A phenylalanine on a β-strand, with a tyrosine two positions before it, gives an aromatic patch to an otherwise highly charged site on the target, a DUF961 domain-containing protein from Pseudonocardiaceae. The binder is a 122-residue nanobody. All structures and outcomes here come from computed models of the interface, not from measurement.

Target sequence: MRNIPCDLSNYTARVAEVPGVKMGKDDQGREFEVTDRQTGEKKFVASLFLKAKVRGEKGEEVRFTLDADPGEGFEEGMVVELVAPRMSPYSFKNGNGETVSGVSFAAVGLKPVGASF

Starting nanobody: EVQLVESGGGLVQPGRSLTLSCAASGFTLDNFTMGWYRQAPGKQRELVAAINDDDIYYADSVKGRFTISRDNAKNSIYLQMNSLRPEDTALYYCALSLIPDLGRLSPDNLYWGQGTQVTVSS

Predicted structure:
């Protein structure tokens, strides 16, 4: 199951790393730019610090793949809103019998909320 | 066990085309990243093309000439190689990452086929 819509309204999101081009990495650590499989356009990523509004729990840095260039003007620490966020969980066994699991996060885009929040 | 079997290599003249195939077994391709690497004599292995559900990559040296594709029903990926040049001569390997993110390849979660030889010679 992929691209499950996420409700993040109970979280504050802050830029941890400004948006940039999504980079792949080969088996030797060499980086390369990735593109969208269907459009051929560059993809973008942002790292966001998500913290629950209601409970004062520890925040967590989460990496989001963005469907399009989110534009300029984002700075570290800026409060932002994810446009149509979604998640894709994965879990499988490798050749050593170990379970490999995680979650991929994505959104249509990213927009500023304001100077306070 | 994960197995990758390449086919479709051969000897061809410059300007001709070949299609490489890689059949996977021991898992389902959904959510996985697969790619083609090549290694020419005396050179380091290089990533030629990679694909998963969302992302695609081509090396600059093959962009516009090679096309990677995936057929989940057949648990296979393909590399269509057009306008072949002598510098495309190499052993071509199919590779699989169990992590569905091109930026997170790990040797422990990366699997290789045996390779198929492509020779482009006048």
């Amino acid at each position: 199951m992929r691209n499950i819509p996420c409700d993040l309204s109970n979280y504050t999101a802050r830029v941890a790393e400004v948006p940039g081009v999504k980079m792949g990495k080969d088996d030797q650590g060499r980086e390369f730019e990735v593109t969208d499989r269907q459009t051929g356009e560059k993809k973008f990523v942002a790292s966001l610090f998500l913290k629950a509004k209601v409970r004062g729990e520890k925040g967590e840095e989460v990496r989001f793949t963005l469907d399009a260039d989110p534009g300029e003007g984002f700075e570290e620490g800026m409060v932002v809103e994810l446009v149509a966020p979604r998640m894709s969980p994965y879990s499988f066994k490798n050749g050593n019998g170990e379970t490999v699991s995680g979650v991929s996060f994505a959104a249509v885009g990213l927009k500023p909320v304001g100077a306070s929040f | 066990e994960v197995q990758l079997v390449e086919s479709g290599g051969g000897l061809v003249q410059p300007g001709r085309s070949l299609t490489l195939s890689c059949a996977a077994s021991g898992f389902t391709l959904d959510n996985f990243t697969m790619g083609w690497y090549r290694q020419a004599p005396g050179k380091q292995r290089e990533l030629v093309a990679a694909i998963n559900d969302d992302d695609i990559y081509y090396a600059d040296s093959v962009k516009g000439r090679f096309t990677i594709s995936r057929d989940n029903a057949k648990n296979s990926i393909y590399l269509q190689m057009n306008s072949l040049r002598p510098e495309d001569t190499a052993l071509y390997y199919c590779a699989l990452s169990l992590i569905p993110d091109l930026g997170r390849l790990s040797p422990d979660n990366l699997y290789w086929g045996q390779g198929t030889q492509v020779t482009v010679s006048s």

Numbering is sequential along each chain and follows no antibody scheme. In the starting model, CDR1 and CDR3 meet the patch at target Phe92 and Tyr90, CDR2 lies along target Thr35 and Arg37, and the framework touches target Asp27. Each trial edits the template, meaning the best design so far.

## Trial 1: P100V+G103H

In CDR3, Pro100 rests on target Tyr90, while Gly103 grazes target Met23, Gly24 and Lys25. The binder with P100V+G103H is predicted to be a far weaker hit than the template, which is retained. The variant cannot be placed reliably on the target. Losing proline's rigidity or crowding the glycine position may disturb the loop, but the two effects are not separated.

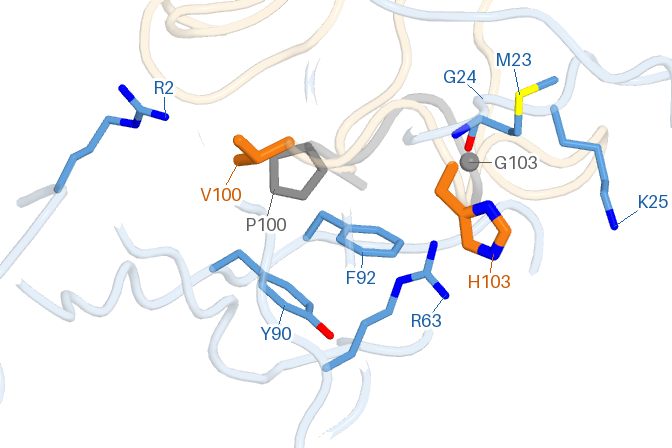
P100V+G103H with target residues including Lys25, Arg63 and Tyr90; old side chains are gray, new ones orange and target residues blue. Here and below, any dashes link polar atoms that lie close in one sampled model; the text follows the consensus of the predictions, so the two can differ.

## Trial 2: L29S

Leu29 in CDR1 has no consistent contact with the target. The L29S mutant should, by prediction, bind about as the template does, and the edit is set aside. Ser29 also finds no partner, which probably explains the indifference, although framework contacts appear with target Asp26 and Asp27.

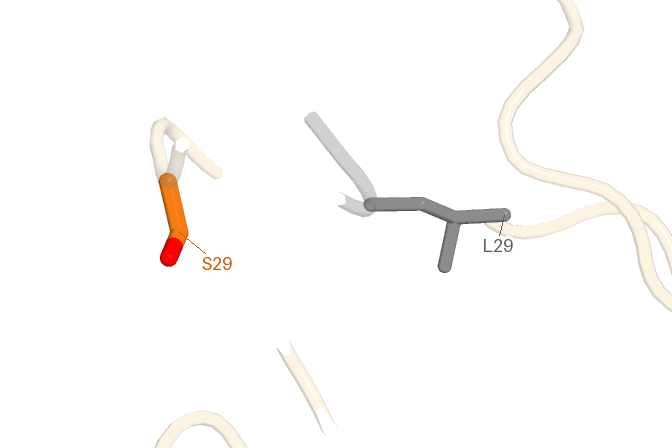
L29S, with the old binder laid onto the new pose and no target residue near enough to draw.

## Trial 3: N31F

Asn31 in CDR1 lies against target Arg2. In the models, the N31F variant seems to bind about as strongly as the template, which stays. Phe31 touches the same arginine, and a backbone hydrogen bond with target Lys25 shifts from binder Leu102 to Gly103. Aromatic rings can stack on arginine, but here the ring apparently offers no more than the amide.

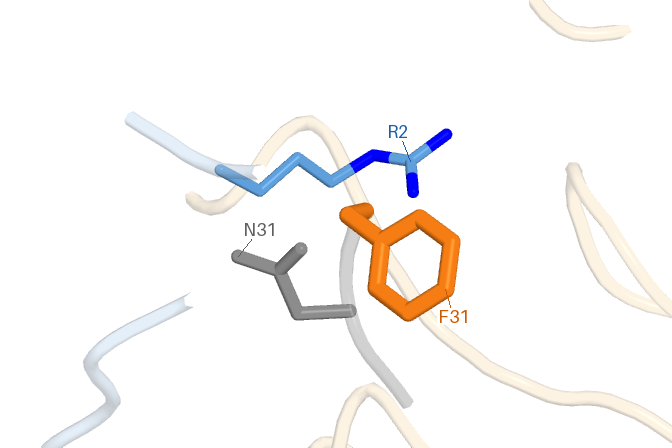
N31F beside target Arg2.

## Trial 4: L98P+L105I

In CDR3, Leu98 contacts target Phe92 and Asn94, and Leu105 contacts target Lys25. The binder with L98P+L105I is a stronger predicted hit and becomes the template. Pro98 stays on target Phe92, while Ile105 only brushes target Lys25. Binder Tyr37 gains a hydrogen bond to the backbone of target Asp27, binder Leu47 meets target Asp26, and binder Tyr111 loses its bond to target Gly95. Since the edited residues touch less than before, the benefit may lie in loop shape, and neither edit can be credited alone.

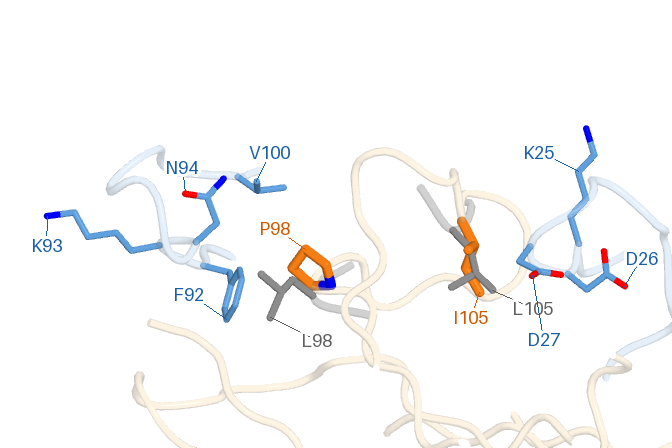
L98P+L105I with target residues including Lys25, Phe92 and Asn94.

## Trial 5: L96M+D101Q

Leu96 in CDR3 lightly touches target Phe92, and binder Asp101 forms a salt bridge with target Arg63. The L96M+D101Q mutant is expected to bind far less avidly than the template and is dropped. No dependable pose emerges. Removing the charge that pairs with the arginine is a plausible cause, though the methionine may contribute.

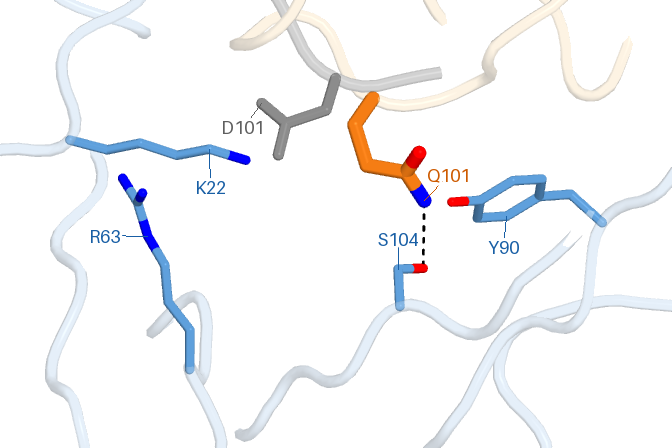
D101Q with target Lys22, Arg63, Tyr90 and Ser104.

## Trial 6: L110N

Leu110, late in CDR3, sits against target Asp27. The modelled L110N variant seems to bind less strongly than the template, so leucine stays. Asn110 merely skims target Gly95. Its neighbours gain contacts with target Asn94, but binder Tyr37 lets go of target Asp27 and binder Arg45 loses its hydrogen bond with target Arg30. A nonpolar side chain here probably helps seat the framework against that part of the target.

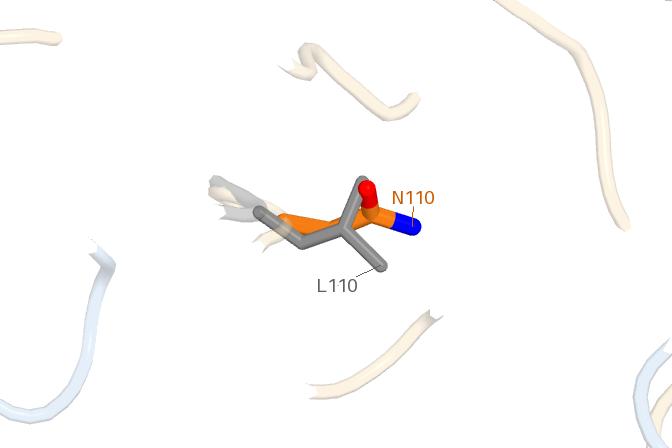
L110N, with the old binder superposed on the new pose and no target residue within drawing range.

## Trial 7: N52S+N109E

Asn52 in CDR2 makes a backbone hydrogen bond with target Arg37, whereas Asn109 in CDR3 has no stable partner. The binder with N52S+N109E is computed to be a stronger hit than the template, and both edits are carried forward. Ser52 keeps the bond, Glu109 remains unengaged, and binder Leu102 loses contacts with target Lys25 and Phe32. These contacts do not explain the gain.

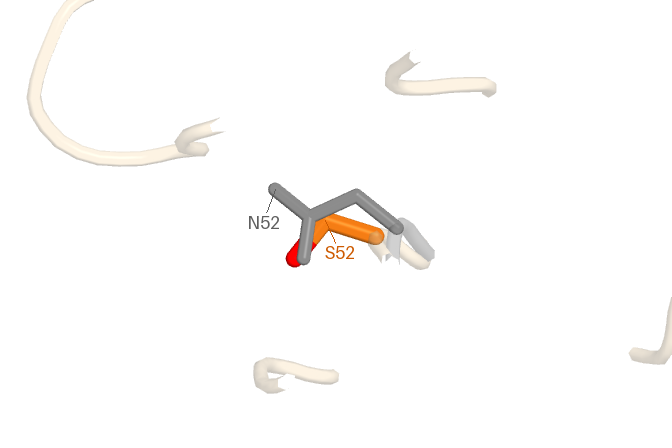
N52S, with no target residue close enough to draw.

## Trial 8: F32Y+L110I

Binder Phe32 in CDR1 makes no persistent contact in this template, and binder Leu110 leans on target Asp27. The F32Y+L110I mutant is expected to bind much as the template does and is not adopted. Tyr32 is likewise free and Ile110 keeps the contact, while binder Phe27 and Leu29 reach target Phe92. Unlike asparagine, isoleucine appears to preserve the nonpolar bulk useful at position 110.

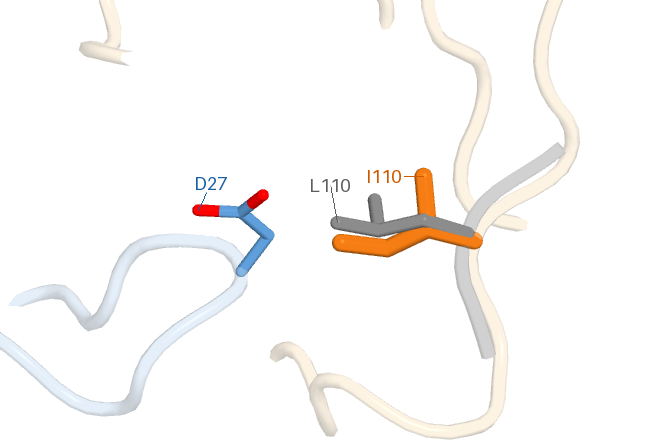
L110I beside target Asp27.

## Trial 9: D55N

Asp55 in CDR2 forms salt bridges with target Lys22 and Lys43 and touches target Val34. By prediction, the D55N variant seems to bind far less strongly than the template, and it is discarded. Its placement on the target is uncertain. Because asparagine keeps roughly the shape of aspartate, the likely cause is the loss of negative charge between the lysines.

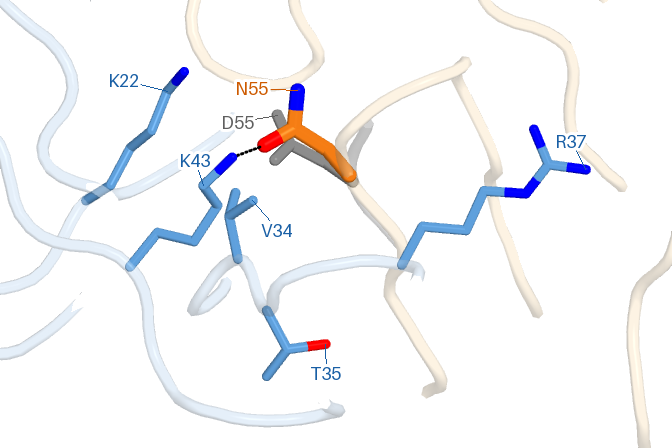
D55N with target residues including Lys22, Val34 and Lys43.

## Trial 10: I56Y+P107A

Ile56 in CDR2 hydrogen-bonds through its backbone to target Thr35 and lies against target Arg37; Pro107 in CDR3 touches target Asp27. The binder with I56Y+P107A is a far weaker predicted hit, leaving the template unchanged. Tyr56 and Ala107 keep most of these contacts, but a bond to target Thr35 disappears, as do the bond from binder Ser52 to target Arg37 and the salt bridge from binder Asp54 to target Arg2. The larger ring may displace CDR2, although a looser CDR3 could also matter.

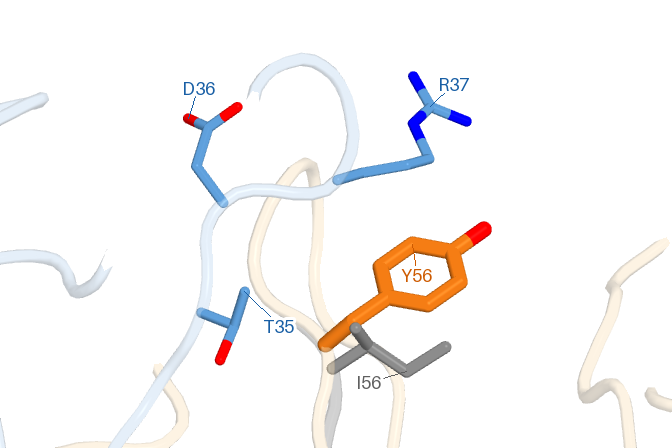
I56Y with target Thr35, Asp36 and Arg37.

## Trial 11: S52F+D55L

In CDR2, Ser52 has a backbone hydrogen bond with target Arg37, and Asp55 pairs with target Lys22 and Lys43. The S52F+D55L mutant should bind far less avidly than the template, according to the models, and is not kept. It settles into no reliable pose. As with D55N, lost charge is a likely reason, possibly compounded by bulk at position 52.

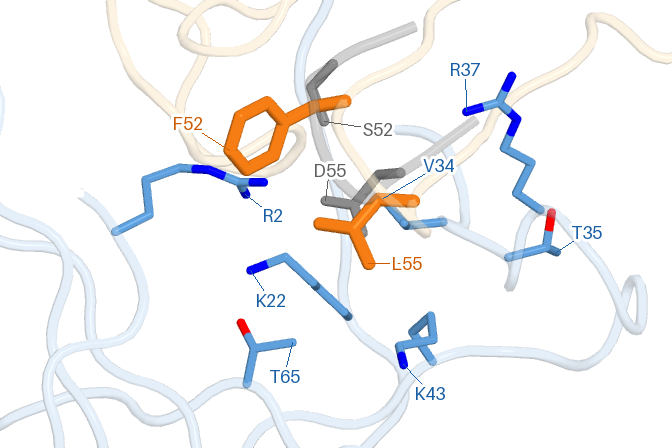
S52F+D55L with target residues including Lys22, Arg37 and Lys43.

## Trial 12: P98L

This edit restores the original leucine where binder Pro98 meets target Phe92. The modelled P98L variant seems to bind about as strongly as the template, which keeps its proline. Leu98 covers the same ring, binder Leu29 joins it, and binder Ile99 leaves target Tyr90. Either nonpolar residue appears to serve, so proline is not clearly the source of the gain in trial 4.

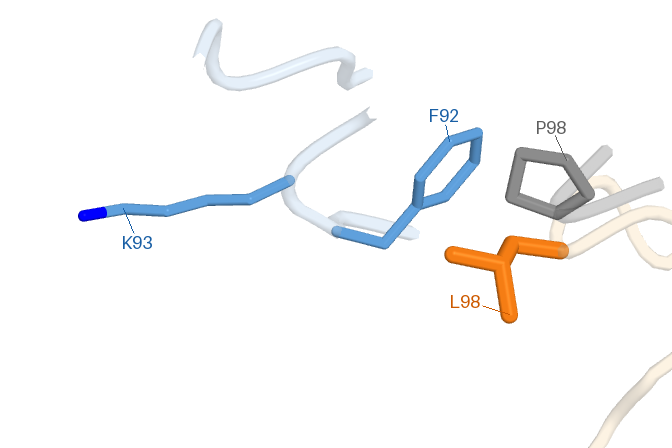
P98L with target Phe92 and Lys93.

## Trial 13: D54M+G103L

Asp54 in CDR2 forms a salt bridge with target Arg2 and pairs with the backbone of target Arg37. Binder Gly103 now has a backbone hydrogen bond to target Arg63. The binder with D54M+G103L is predicted to be a far weaker hit than the template and is dropped. Met54 retains the backbone pairing without the salt bridge, and Leu103 exchanges its bond for contact with target Lys22. Either lost polar interaction could account for the decline.

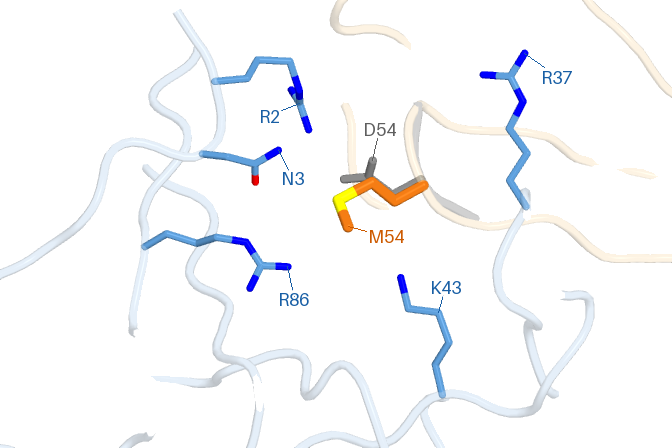
D54M with target residues including Arg2, Arg37 and Lys43.

## Trial 14: Y57R

Tyr57 in CDR2 rests against target Phe32. The Y57R mutant is expected to bind far less avidly than the template, so tyrosine stays. Arg57 still reaches the ring, but contacts with target Asp26, Asp27 and Tyr90 are lost elsewhere as others form on target Phe92. A flexible cation probably replaces aromatic packing poorly and shifts the binder's seating.

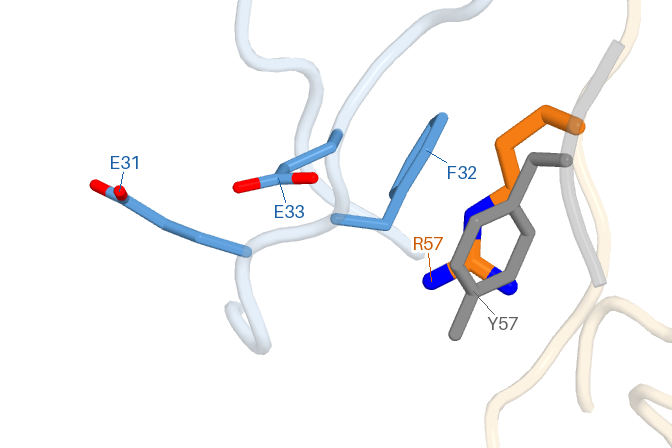
Y57R with target Glu31, Phe32 and Glu33.

## Trial 15: D54N+Y57E

These edits neutralize binder Asp54, the partner of target Arg2, and put an acid where binder Tyr57 meets target Phe32. In the models, the D54N+Y57E variant seems to bind far less strongly than the template, which is retained. No trustworthy pose is found. The result fits a need for the salt bridge, the aromatic ring or both.

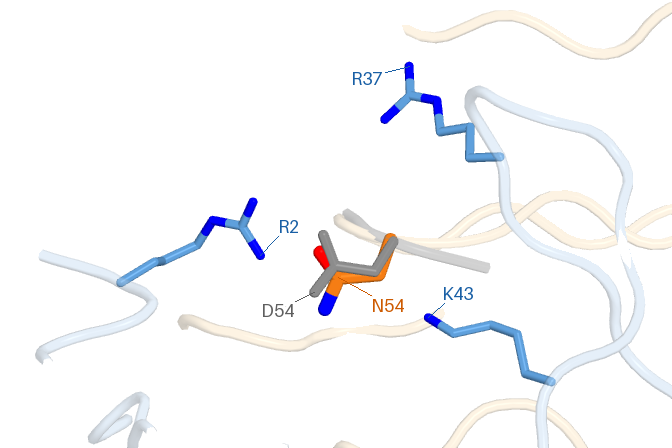
D54N with target Arg2, Arg37 and Lys43, the variant laid onto the earlier design's pose.

## Trial 16: L29S

L29S recurs on a template that now carries N52S+L98P+L105I+N109E, where binder Leu29 still lacks a consistent contact. The binder with L29S is a far stronger predicted hit and becomes the template. Ser29 hydrogen-bonds to the backbone of target Ser91 and touches target Phe92. Binder Val2 settles on target Phe92 and Asn94, binder Gly26 pairs with the backbone of target Gly95, and binder Arg70 no longer sits close to the like charge of target Arg37. The small hydroxyl side chain probably lets CDR1 close onto the strand. Since the same edit is neutral in trial 2, its benefit appears to depend on the intervening edits.

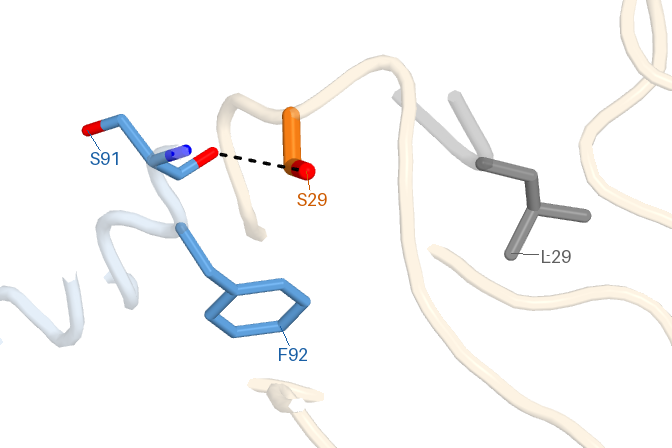
L29S with target Ser91 and Phe92, the old binder laid onto the new pose.

## Trial 17: F32Y+G103K

Binder Phe32 now lies on target Phe92, and binder Gly103 sits loosely among target Lys22, Met23, Gly24, Val34 and Arg63. The F32Y+G103K mutant is expected to bind less avidly than the template and is not adopted. Tyr32 keeps the aromatic contact, Lys103 presses against target Arg63, and binder Asp53 loses its packing with target Arg2. Repulsion between lysine and arginine is a likely cost, though the tyrosine cannot be excluded.

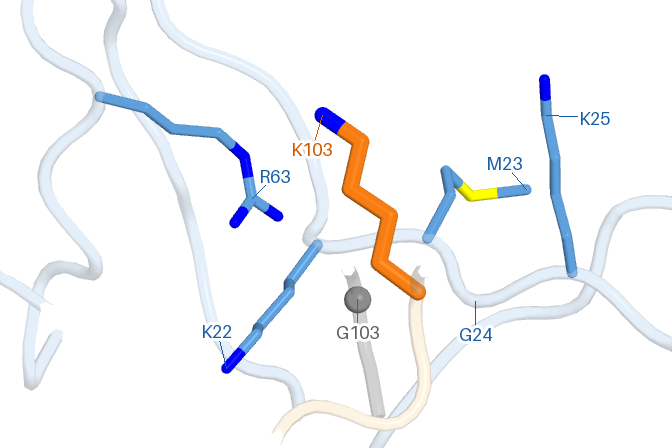
G103K with target residues including Lys22, Lys25 and Arg63.

## The resulting design

The best design overall is that of trial 16, L29S+N52S+L98P+L105I+N109E. It is predicted to bind far better than the starting nanobody, with a confidently modelled interface.

Final nanobody: EVQLVESGGGLVQPGRSLTLSCAASGFTSDNFTMGWYRQAPGKQRELVAAISDDDIYYADSVKGRFTISRDNAKNSIYLQMNSLRPEDTALYYCALSPIPDLGRISPDELYWGQGTQVTVSS

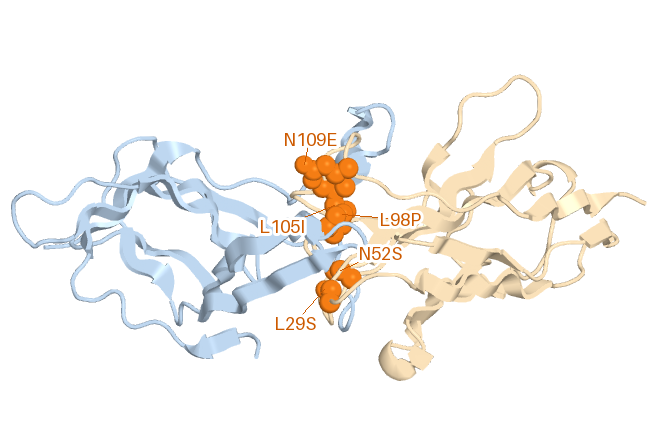
The whole final complex, with the target pale blue, the binder pale orange and side chains that differ from the start as orange spheres.

The predictions favor an acidic CDR2 facing the target's basic residues. The clearest case is binder Asp55 between target Lys22 and Lys43. Paired edits also suggest keeping binder Asp54 at target Arg2 and, in CDR3, Asp101 at target Arg63. Around these charges, the models prefer an aromatic residue at binder position 57 against target Phe32, leucine or isoleucine at 110 against target Asp27, and proline or leucine at 98 against target Phe92. With the other retained edits present, they strongly favor serine at 29, with CDR1 lying along target Ser91 to Gly95.

They disfavor neutralizing binder Asp55, arginine at 57 and asparagine at 110. With less certainty, because these edits never come alone, they also argue against replacing binder Pro100 or Pro107, enlarging Ile56, or putting a bulky or positive side chain in place of Gly103.